# Mutational analysis of an antibody Fv modelled against ChaB

The binder covers a surface of the bacterial cation transport regulator ChaB formed by two helices, the short loop between them and part of the N-terminal segment. This surface mixes hydrophobic side chains with acidic and neutral polar ones.

Target sequence: MAFQSVDHLPQDAKELPEGAQQIFMTAFNSAESDGLSESGAMQVAWSSVTAEYERSESGEWKHKPDAKADRGPLGSMQSS

Starting Fv sequence: VH: EVQLVQSGAEVKKPGASVKVSCKASGYTFTSPIIHWVRQAPGQGLEWIGYIIPNYDWTTYRRKFQGRVTMTADTSTSTVYMELSSLRSEDTAVYYCARERRKGEHFAYWGQGTLVTVSS VL: DVQVTQSPSSLSASVGDRVTITCRSSQSLKNMSGNDLLSWYLHKPGKAPQLLIYEGSKLESGVPDRFSGSGSGTDFTLTISSLQPEDFATYYCQQISNTLFTFGQGTKVEIK

Predicted complex (target, then binder):
Amino acid sequence: MAFQSVDHLPQDAKELPEGAQQIFMTAFNSAESDGLSESGAMQVAWSSVTAEYERSESGEWKHKPDAKADRGPLGSMQSS
Amino acid sequence: EVQLVQSGAEVKKPGASVKVSCKASGYTFTSPIIHWVRQAPGQGLEWIGYIIPNYDWTTYRRKFQGRVTMTADTSTSTVYMELSSLRSEDTAVYYCARERRKGEHFAYWGQGTLVTVSS
Amino acid sequence: DVQVTQSPSSLSASVGDRVTITCRSSQSLKNMSGNDLLSWYLHKPGKAPQLLIYEGSKLESGVPDRFSGSGSGTDFTLTISSLQPEDFATYYCQQISNTLFTFGQGTKVEIK
């Protein structure tokens, strides 16, 4: 099932900044179109968001700094 | 018809690595999720993780994090699972399995690959 | 993490018996579409596992209709209405939650 607008995203995705919501919806809809299950499309959507955004210590989502600052195994993933 | 054909049995020493292949055929699309499942002697089925080949995304059960690596070659429709730092408890039959299109259930299974880890 | 408990661990039965196996999850297994993410598999030594039931109650194509699945949310049952000789095997439920897949510990169905 594809999302028609960001207003239809799951509740935890609605907490994302608008740029991240668009990334989520686009990635989900593309994966669903490719024939992935809802679970698989959800994974692709969240992975696409966390490639660019991170959850701060206060629980707010913000855009990641430049990826080149990322050097370690944990840091190279940044979104798990 | 979808088929998953796995590489042959392996015998390894503790501390080594093993890489098992799973070649898919009969497919008409680009992004099936491929899972790996194992069964040790006398034990139940144990899920290891999955790969989404066209998206190059992987998810591993926490217990295998750091020891397992899954990769895909989409040009040959082959998925690989590599398990490193082998221990005797890694002796098992390893299966690849594919989700049905738009489903989360494993409709297609490979024949299994026995990996034996012994001194 | 969501835990799944399958029972019994084993049972002995005769051909023709009705067999029930249960699977319970610590959390609801419904997805956004309202489908129960619970499947049942049959496994025999030397063979690949075989899918029987998906989404709680849907029968996989080619599986005999003596197999049925019921339940919703957290509690699920696999029923074999009249056990056949080929049904002596180990049965596993499998759940999906938060993109993680978990098998139950299995139920060995033995002749006798």

All structures and outcomes described here are computed predictions and may differ from real binding. Binder residues are prefixed HC (heavy chain) or LC (light chain), and unprefixed residues belong to ChaB. Numbering is sequential along each chain. Each mutant is built on the best design so far, called the baseline.

## 1. HC I33L

Engineered into the starting Fv, HC I33L preserves predicted binding. In CDR-H1, isoleucine rests against Leu36 in the target loop, and leucine keeps this contact while also reaching Gly40. The two aliphatic isomers appear interchangeable here, and the baseline is unchanged.

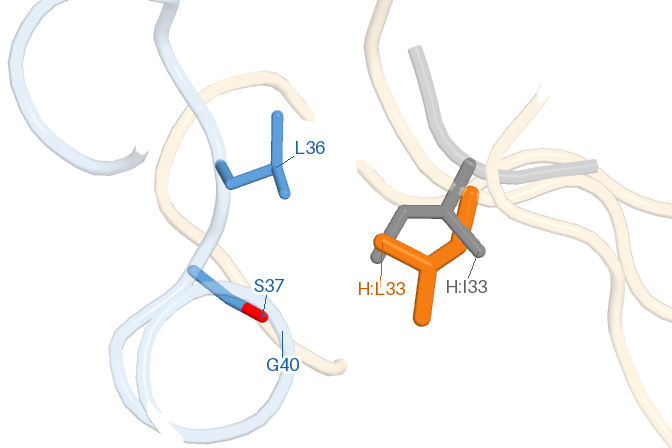
HC I33L beside Leu36, Ser37 and Gly40, with the old side chain gray, the new one orange and target residues blue. Throughout, dashed lines are the polar contacts of just the one model drawn; a bond that most other predictions lack is treated as absent in the text.

## 2. HC S31G/W57L/G103E

With HC S31G/W57L/G103E, predicted affinity improves over the baseline. In CDR-H2, HC Trp57 lies against Ser47, whereas the smaller leucine meets Gln43, Val44 and Ser47, suggesting a better fit along the helix. HC Gly31 gives up serine's hydrogen bond to the Asp34 backbone, and HC position 103 only grazes Ser37 before and after. Elsewhere, LC Asn31 gains a hydrogen bond to Glu38. No single mutation can be credited, and all three are carried forward.

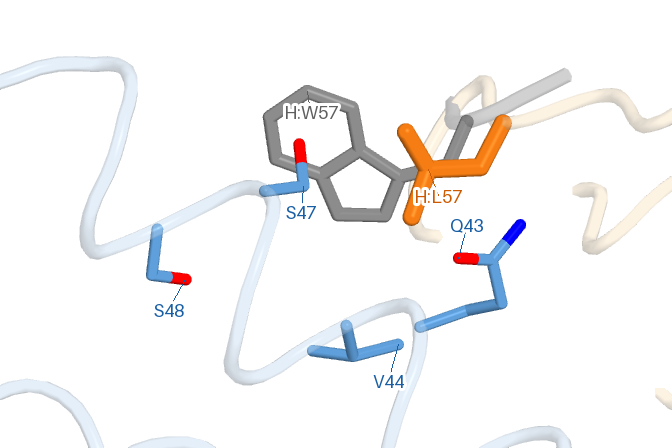
HC W57L beside Gln43, Val44, Ser47 and Ser48.

## 3. LC M32L/S33K

After LC M32L/S33K, the binder is expected to hold ChaB about as tightly as the baseline does. In CDR-L1, leucine keeps methionine's contacts with Phe3, Glu38 and Met42 and its main-chain hydrogen bond to Glu38, but loses Pro10 and Phe28. Lysine trades serine's hydrogen bond to Glu38 for contact with Met1. The losses seem tolerated, but neither mutation is kept.

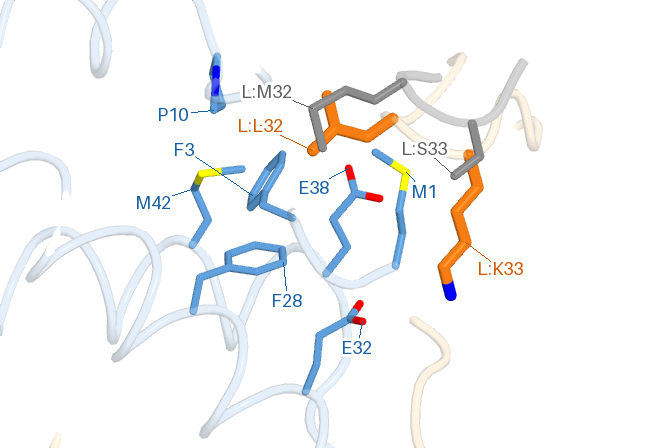
LC M32L/S33K among Met1, Phe3, Pro10, Phe28, Glu38 and Met42.

## 4. HC L57Y/R101K

Benchmarked against the baseline, HC L57Y/R101K ranks lower for predicted binding. HC Tyr57 retains Val44 and Ser47 but loses Gln43, while HC Lys101 in CDR-H3 contacts Gly35 as arginine does. Since tryptophan also lacks the Gln43 contact, aromatic rings may suit this site less than leucine, although the lysine could contribute too. The pair is discarded.

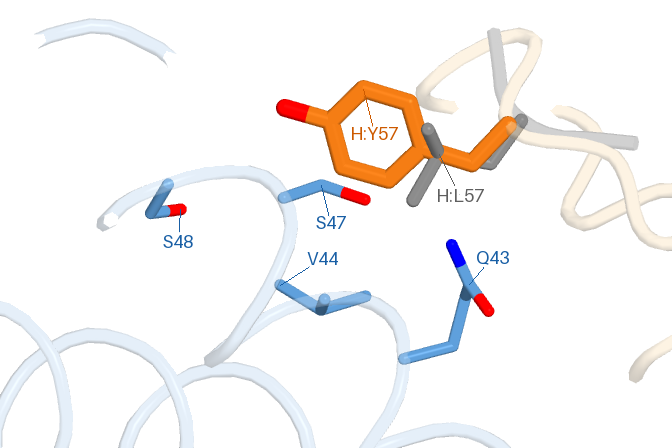
HC L57Y beside Gln43, Val44 and Ser47.

## 5. HC I33Q/R101H and LC M32H

Introduced together, HC I33Q/R101H and LC M32H loosen predicted binding. The polar HC Gln33 loses isoleucine's packing against Leu36, while HC His101 still meets Gly35. LC His32 adds a hydrogen bond to Glu38 but gives up Pro10, Phe28 and Met42. Reduced hydrophobic contact on both chains is a plausible cause, and the baseline stands.

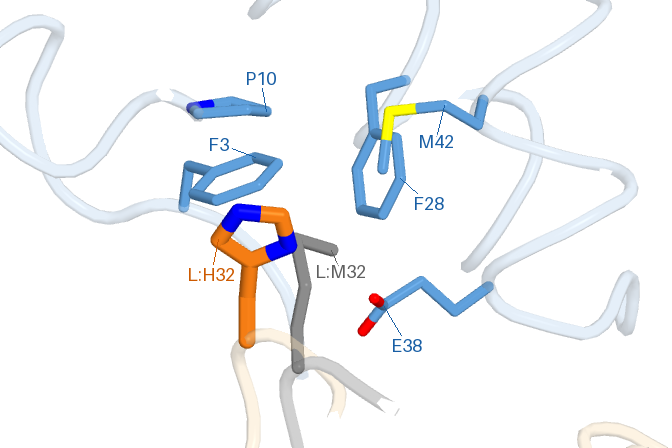
LC M32H among Phe3, Pro10, Phe28, Glu38 and Met42.

## 6. HC Y55E/K102D

With HC Y55E/K102D, predicted affinity falls far below the baseline. Before mutation, HC Tyr55 in CDR-H2 lies against Ala31, Leu36 and Val44 and hydrogen-bonds to Asp34. HC Lys102 in CDR-H3 contacts Glu32 and pairs backbone to backbone with Gly35. The mutant cannot be placed reliably, so its contacts are unknown, but losing the ring and adding carboxylates near Glu32 and Asp34 are both likely penalties. Neither mutation is kept.

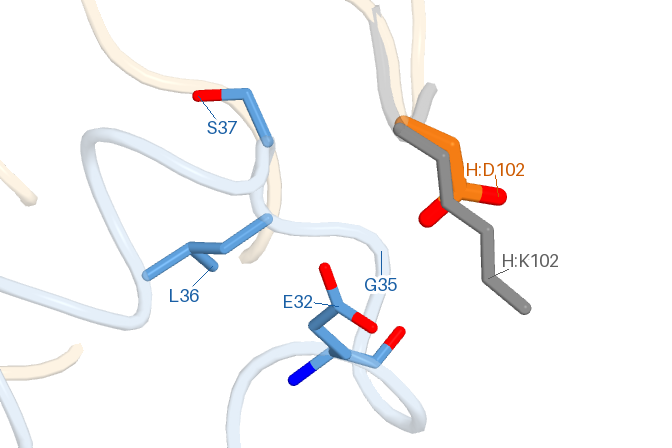
HC K102D with Glu32, Gly35, Leu36 and Ser37.

## 7. HC Y55L/T59L/E99G

After HC Y55L/T59L/E99G, the binder is predicted to hold ChaB far more loosely than the baseline does. The new side chains cannot supply the hydrogen bonds from HC Tyr55 to Asp34, HC Thr59 to Gln43 or HC Glu99 to Ser37. This may explain the decline, although no dependable binding geometry emerges to confirm it. The mutant is dropped.

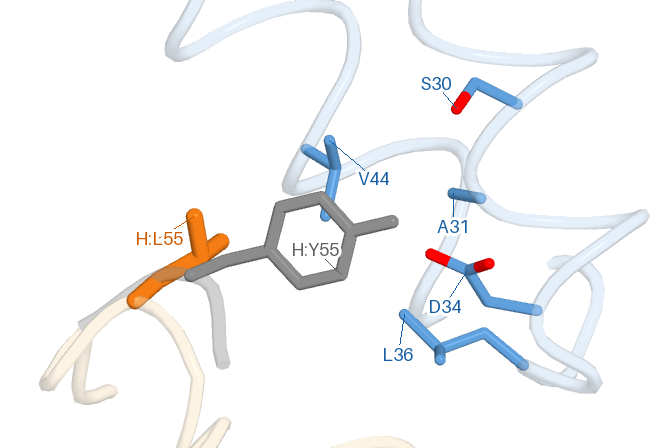
HC Y55L, with the mutant overlaid on the earlier design's pose, near Ala31, Asp34, Leu36 and Val44.

## 8. HC I52L/Y55E and LC S33D

Compared with the baseline, HC I52L/Y55E with LC S33D ranks far lower for computed binding. HC Glu55 keeps only Val44 among tyrosine's partners, and nearby HC Leu52 retains Leu36 but loses Gly40. LC Asp33 touches Met1 instead of bonding to Glu38, and LC Met32 loses Pro10 and its own bond to Glu38.

CDR-H3 gains hydrogen bonds to the target backbone, but HC Glu104 now sits near the like-charged Glu38. Lost packing and added negative charge against an acidic surface probably outweigh the gains, and the baseline remains.

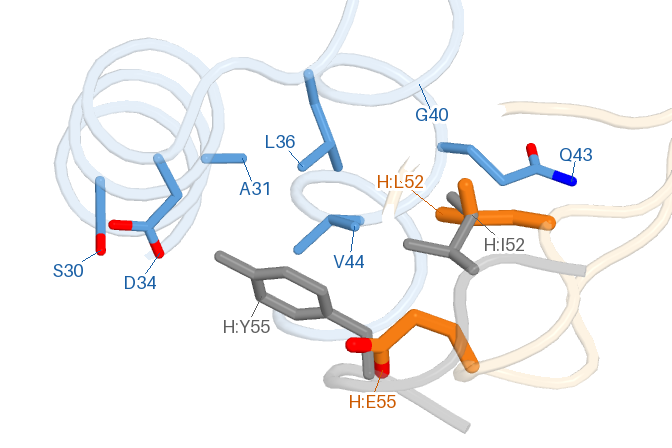
HC I52L/Y55E near Ala31, Asp34, Leu36, Gly40 and Val44.

## 9. HC K102W

Engineered into the baseline, HC K102W weakens modelled binding. Tryptophan settles against Leu36 and Gly40, abandoning lysine's Glu32 contact and the backbone hydrogen bond with Gly35. The Fv shifts: HC Tyr50 gains hydrogen bonds to Ser47 and the Gln43 backbone, but HC Ile52 exchanges Leu36 for Val44, HC Tyr55 loses Ala31, and HC Thr59 loses its bond to Gln43. The bulky ring apparently displaces a better arrangement and is not retained.

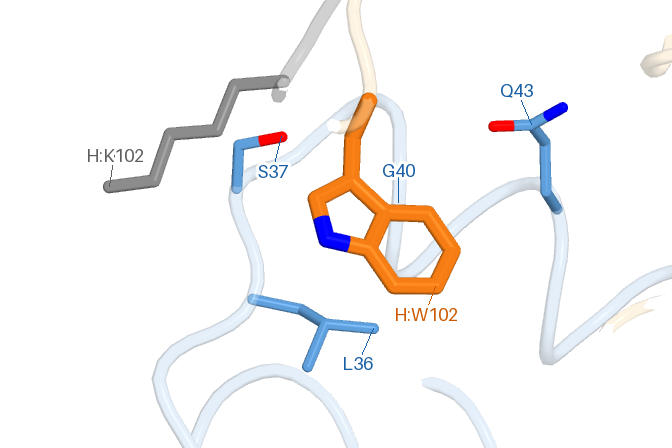
HC K102W, with the old binder overlaid on the new pose, near Leu36, Ser37, Gly40 and Gln43.

## 10. HC T30H and LC T99N

With HC T30H and LC T99N, predicted affinity rises above the baseline. In CDR-L3, threonine only brushes Ser39 and Gln43, whereas asparagine, with its longer-reaching amide, hydrogen-bonds to Gln43. HC position 30 makes no consistent target contact with either side chain. The new bond is a plausible explanation, though it is not tested alone. Both mutations join the baseline.

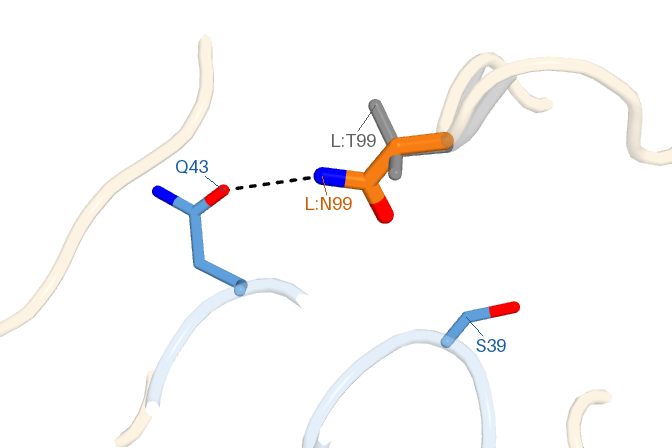
LC T99N beside Ser39 and Gln43.

## 11. HC P32A

After HC P32A, the binder is expected to hold ChaB more tightly than the baseline does. Neither proline nor alanine steadily contacts the target, but nearby HC His30 now rests against Asp34 and hydrogen-bonds to it. Removing proline's backbone constraint may let CDR-H1 bring the histidine into place. The mutation is carried forward.

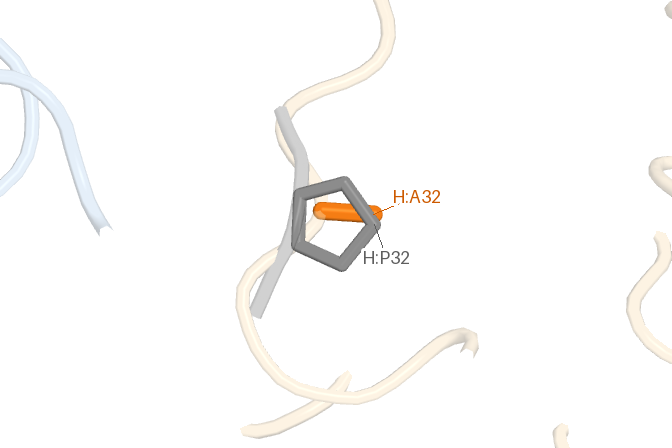
HC P32A, with no target residue close enough to be drawn.

## 12. HC N54H and LC M32L

Set against the baseline, HC N54H with LC M32L ranks about equally for predicted binding. In CDR-H2, histidine just skims Asp34, where asparagine has no stable contact. LC Leu32 loses Met1 and Phe28 but keeps Phe3, Pro10, Glu38 and Met42, which appears sufficient. Neither mutation is adopted.

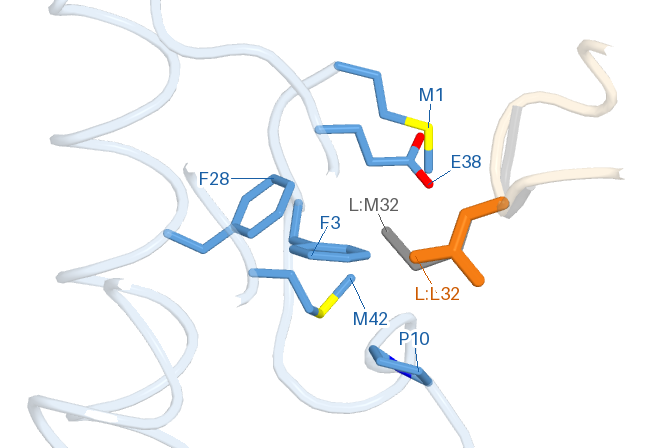
LC M32L among Met1, Phe3, Pro10, Phe28, Glu38 and Met42.

## 13. HC E104D and LC M32L/S33K

Added to the baseline, HC E104D and LC M32L/S33K preserve modelled binding. In CDR-H3, the shorter aspartate keeps glutamate's hydrogen bonds to Ser39, loses that to the Glu38 backbone and gains one to Ser37. LC Leu32 again covers less than methionine, and LC Lys33 forfeits serine's bond to Glu38, which again seems dispensable. The baseline is unchanged.

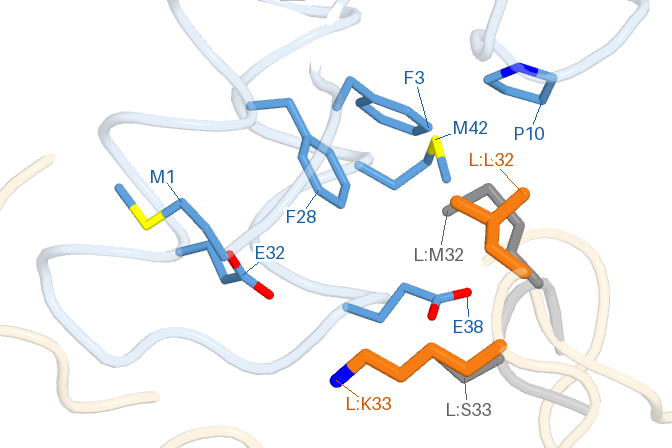
LC M32L/S33K near Phe3, Pro10, Glu32, Glu38 and Met42.

## 14. HC N54H/E104D and LC M32L

With HC N54H/E104D and LC M32L, the baseline's predicted affinity is roughly retained. HC His54 grazes Asp34, and HC Asp104 bonds to Ser37 and Ser39. LC Leu32 holds Pro10, Glu38 and Met42 while losing Met1, Phe3 and Phe28. These changes appear tolerated together but bring no advantage and are not kept.

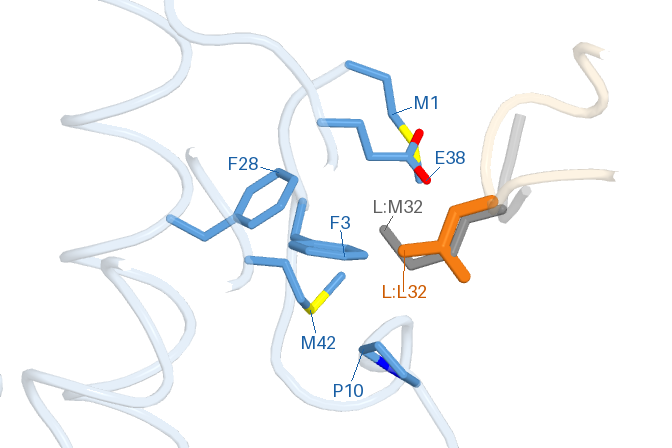
LC M32L with Met1, Phe3, Pro10, Phe28, Glu38 and Met42.

## 15. HC E99L

After HC E99L, the binder is predicted to hold ChaB more loosely than the baseline does. Glutamate at the start of CDR-H3 hydrogen-bonds to Ser37, whereas the nonpolar leucine scarcely reaches it, and the Fv shifts on the target. The bond probably helps to position the binder, and glutamate stays.

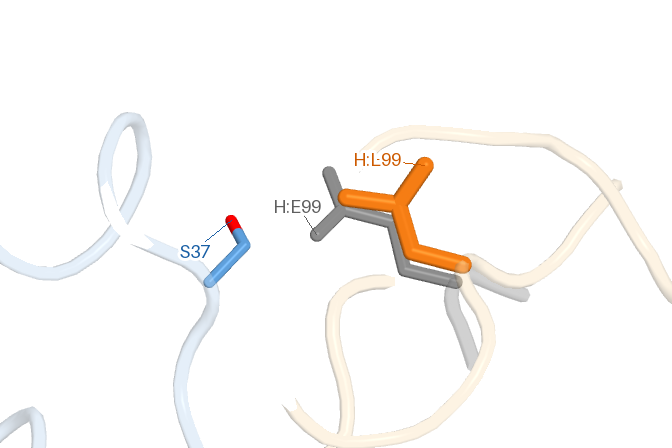
HC E99L beside Ser37.

## Final design and target preferences

The best design is mutant 11, which carries HC T30H/S31G/P32A/W57L/G103E and LC T99N. Its predicted binding is far better than that of the starting Fv, and its interface is modelled with confidence.

Final Fv sequence: VH: EVQLVQSGAEVKKPGASVKVSCKASGYTFHGAIIHWVRQAPGQGLEWIGYIIPNYDLTTYRRKFQGRVTMTADTSTSTVYMELSSLRSEDTAVYYCARERRKEEHFAYWGQGTLVTVSS VL: DVQVTQSPSSLSASVGDRVTITCRSSQSLKNMSGNDLLSWYLHKPGKAPQLLIYEGSKLESGVPDRFSGSGSGTDFTLTISSLQPEDFATYYCQQISNNLFTFGQGTKVEIK

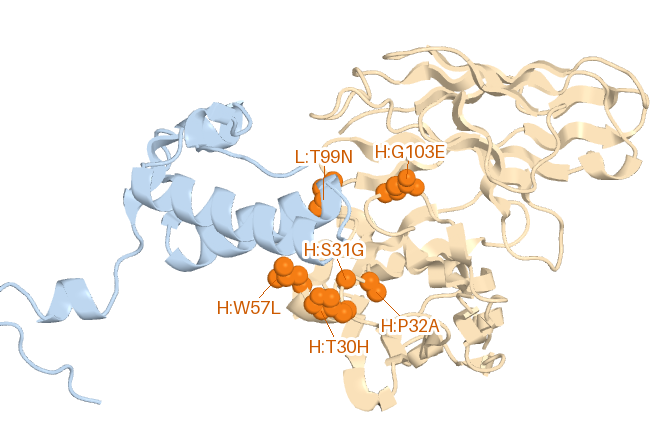
The final complex, with ChaB pale blue, the Fv pale orange and side chains that differ from the start as orange spheres.

The predictions favor hydrophobic cover over Leu36 and the adjoining helix, from HC Tyr55, HC Ile52, HC Leu57 and isoleucine or leucine at HC 33. Methionine or leucine at LC 32 serves the patch around Phe3 and Met42. Around this packing, they favor hydrogen-bonding side chains: HC Tyr55 and HC His30 for Asp34, the latter apparently helped by HC Ala32; HC Glu99 and either acidic residue at HC 104 for Ser37 and Ser39; and HC Thr59 and LC Asn99 for Gln43. HC Arg101 and HC Lys102 engage the loop backbone, with the lysine also forming a salt bridge to Glu32.

The predictions disfavor tryptophan at HC 102 and leucine at HC 99, each tested alone. Combined mutants also argue against polar replacements at the hydrophobic contacts, new acidic residues facing Glu32, Asp34 or Glu38, and especially the loss of HC Tyr55, which accompanies every large fall in predicted binding.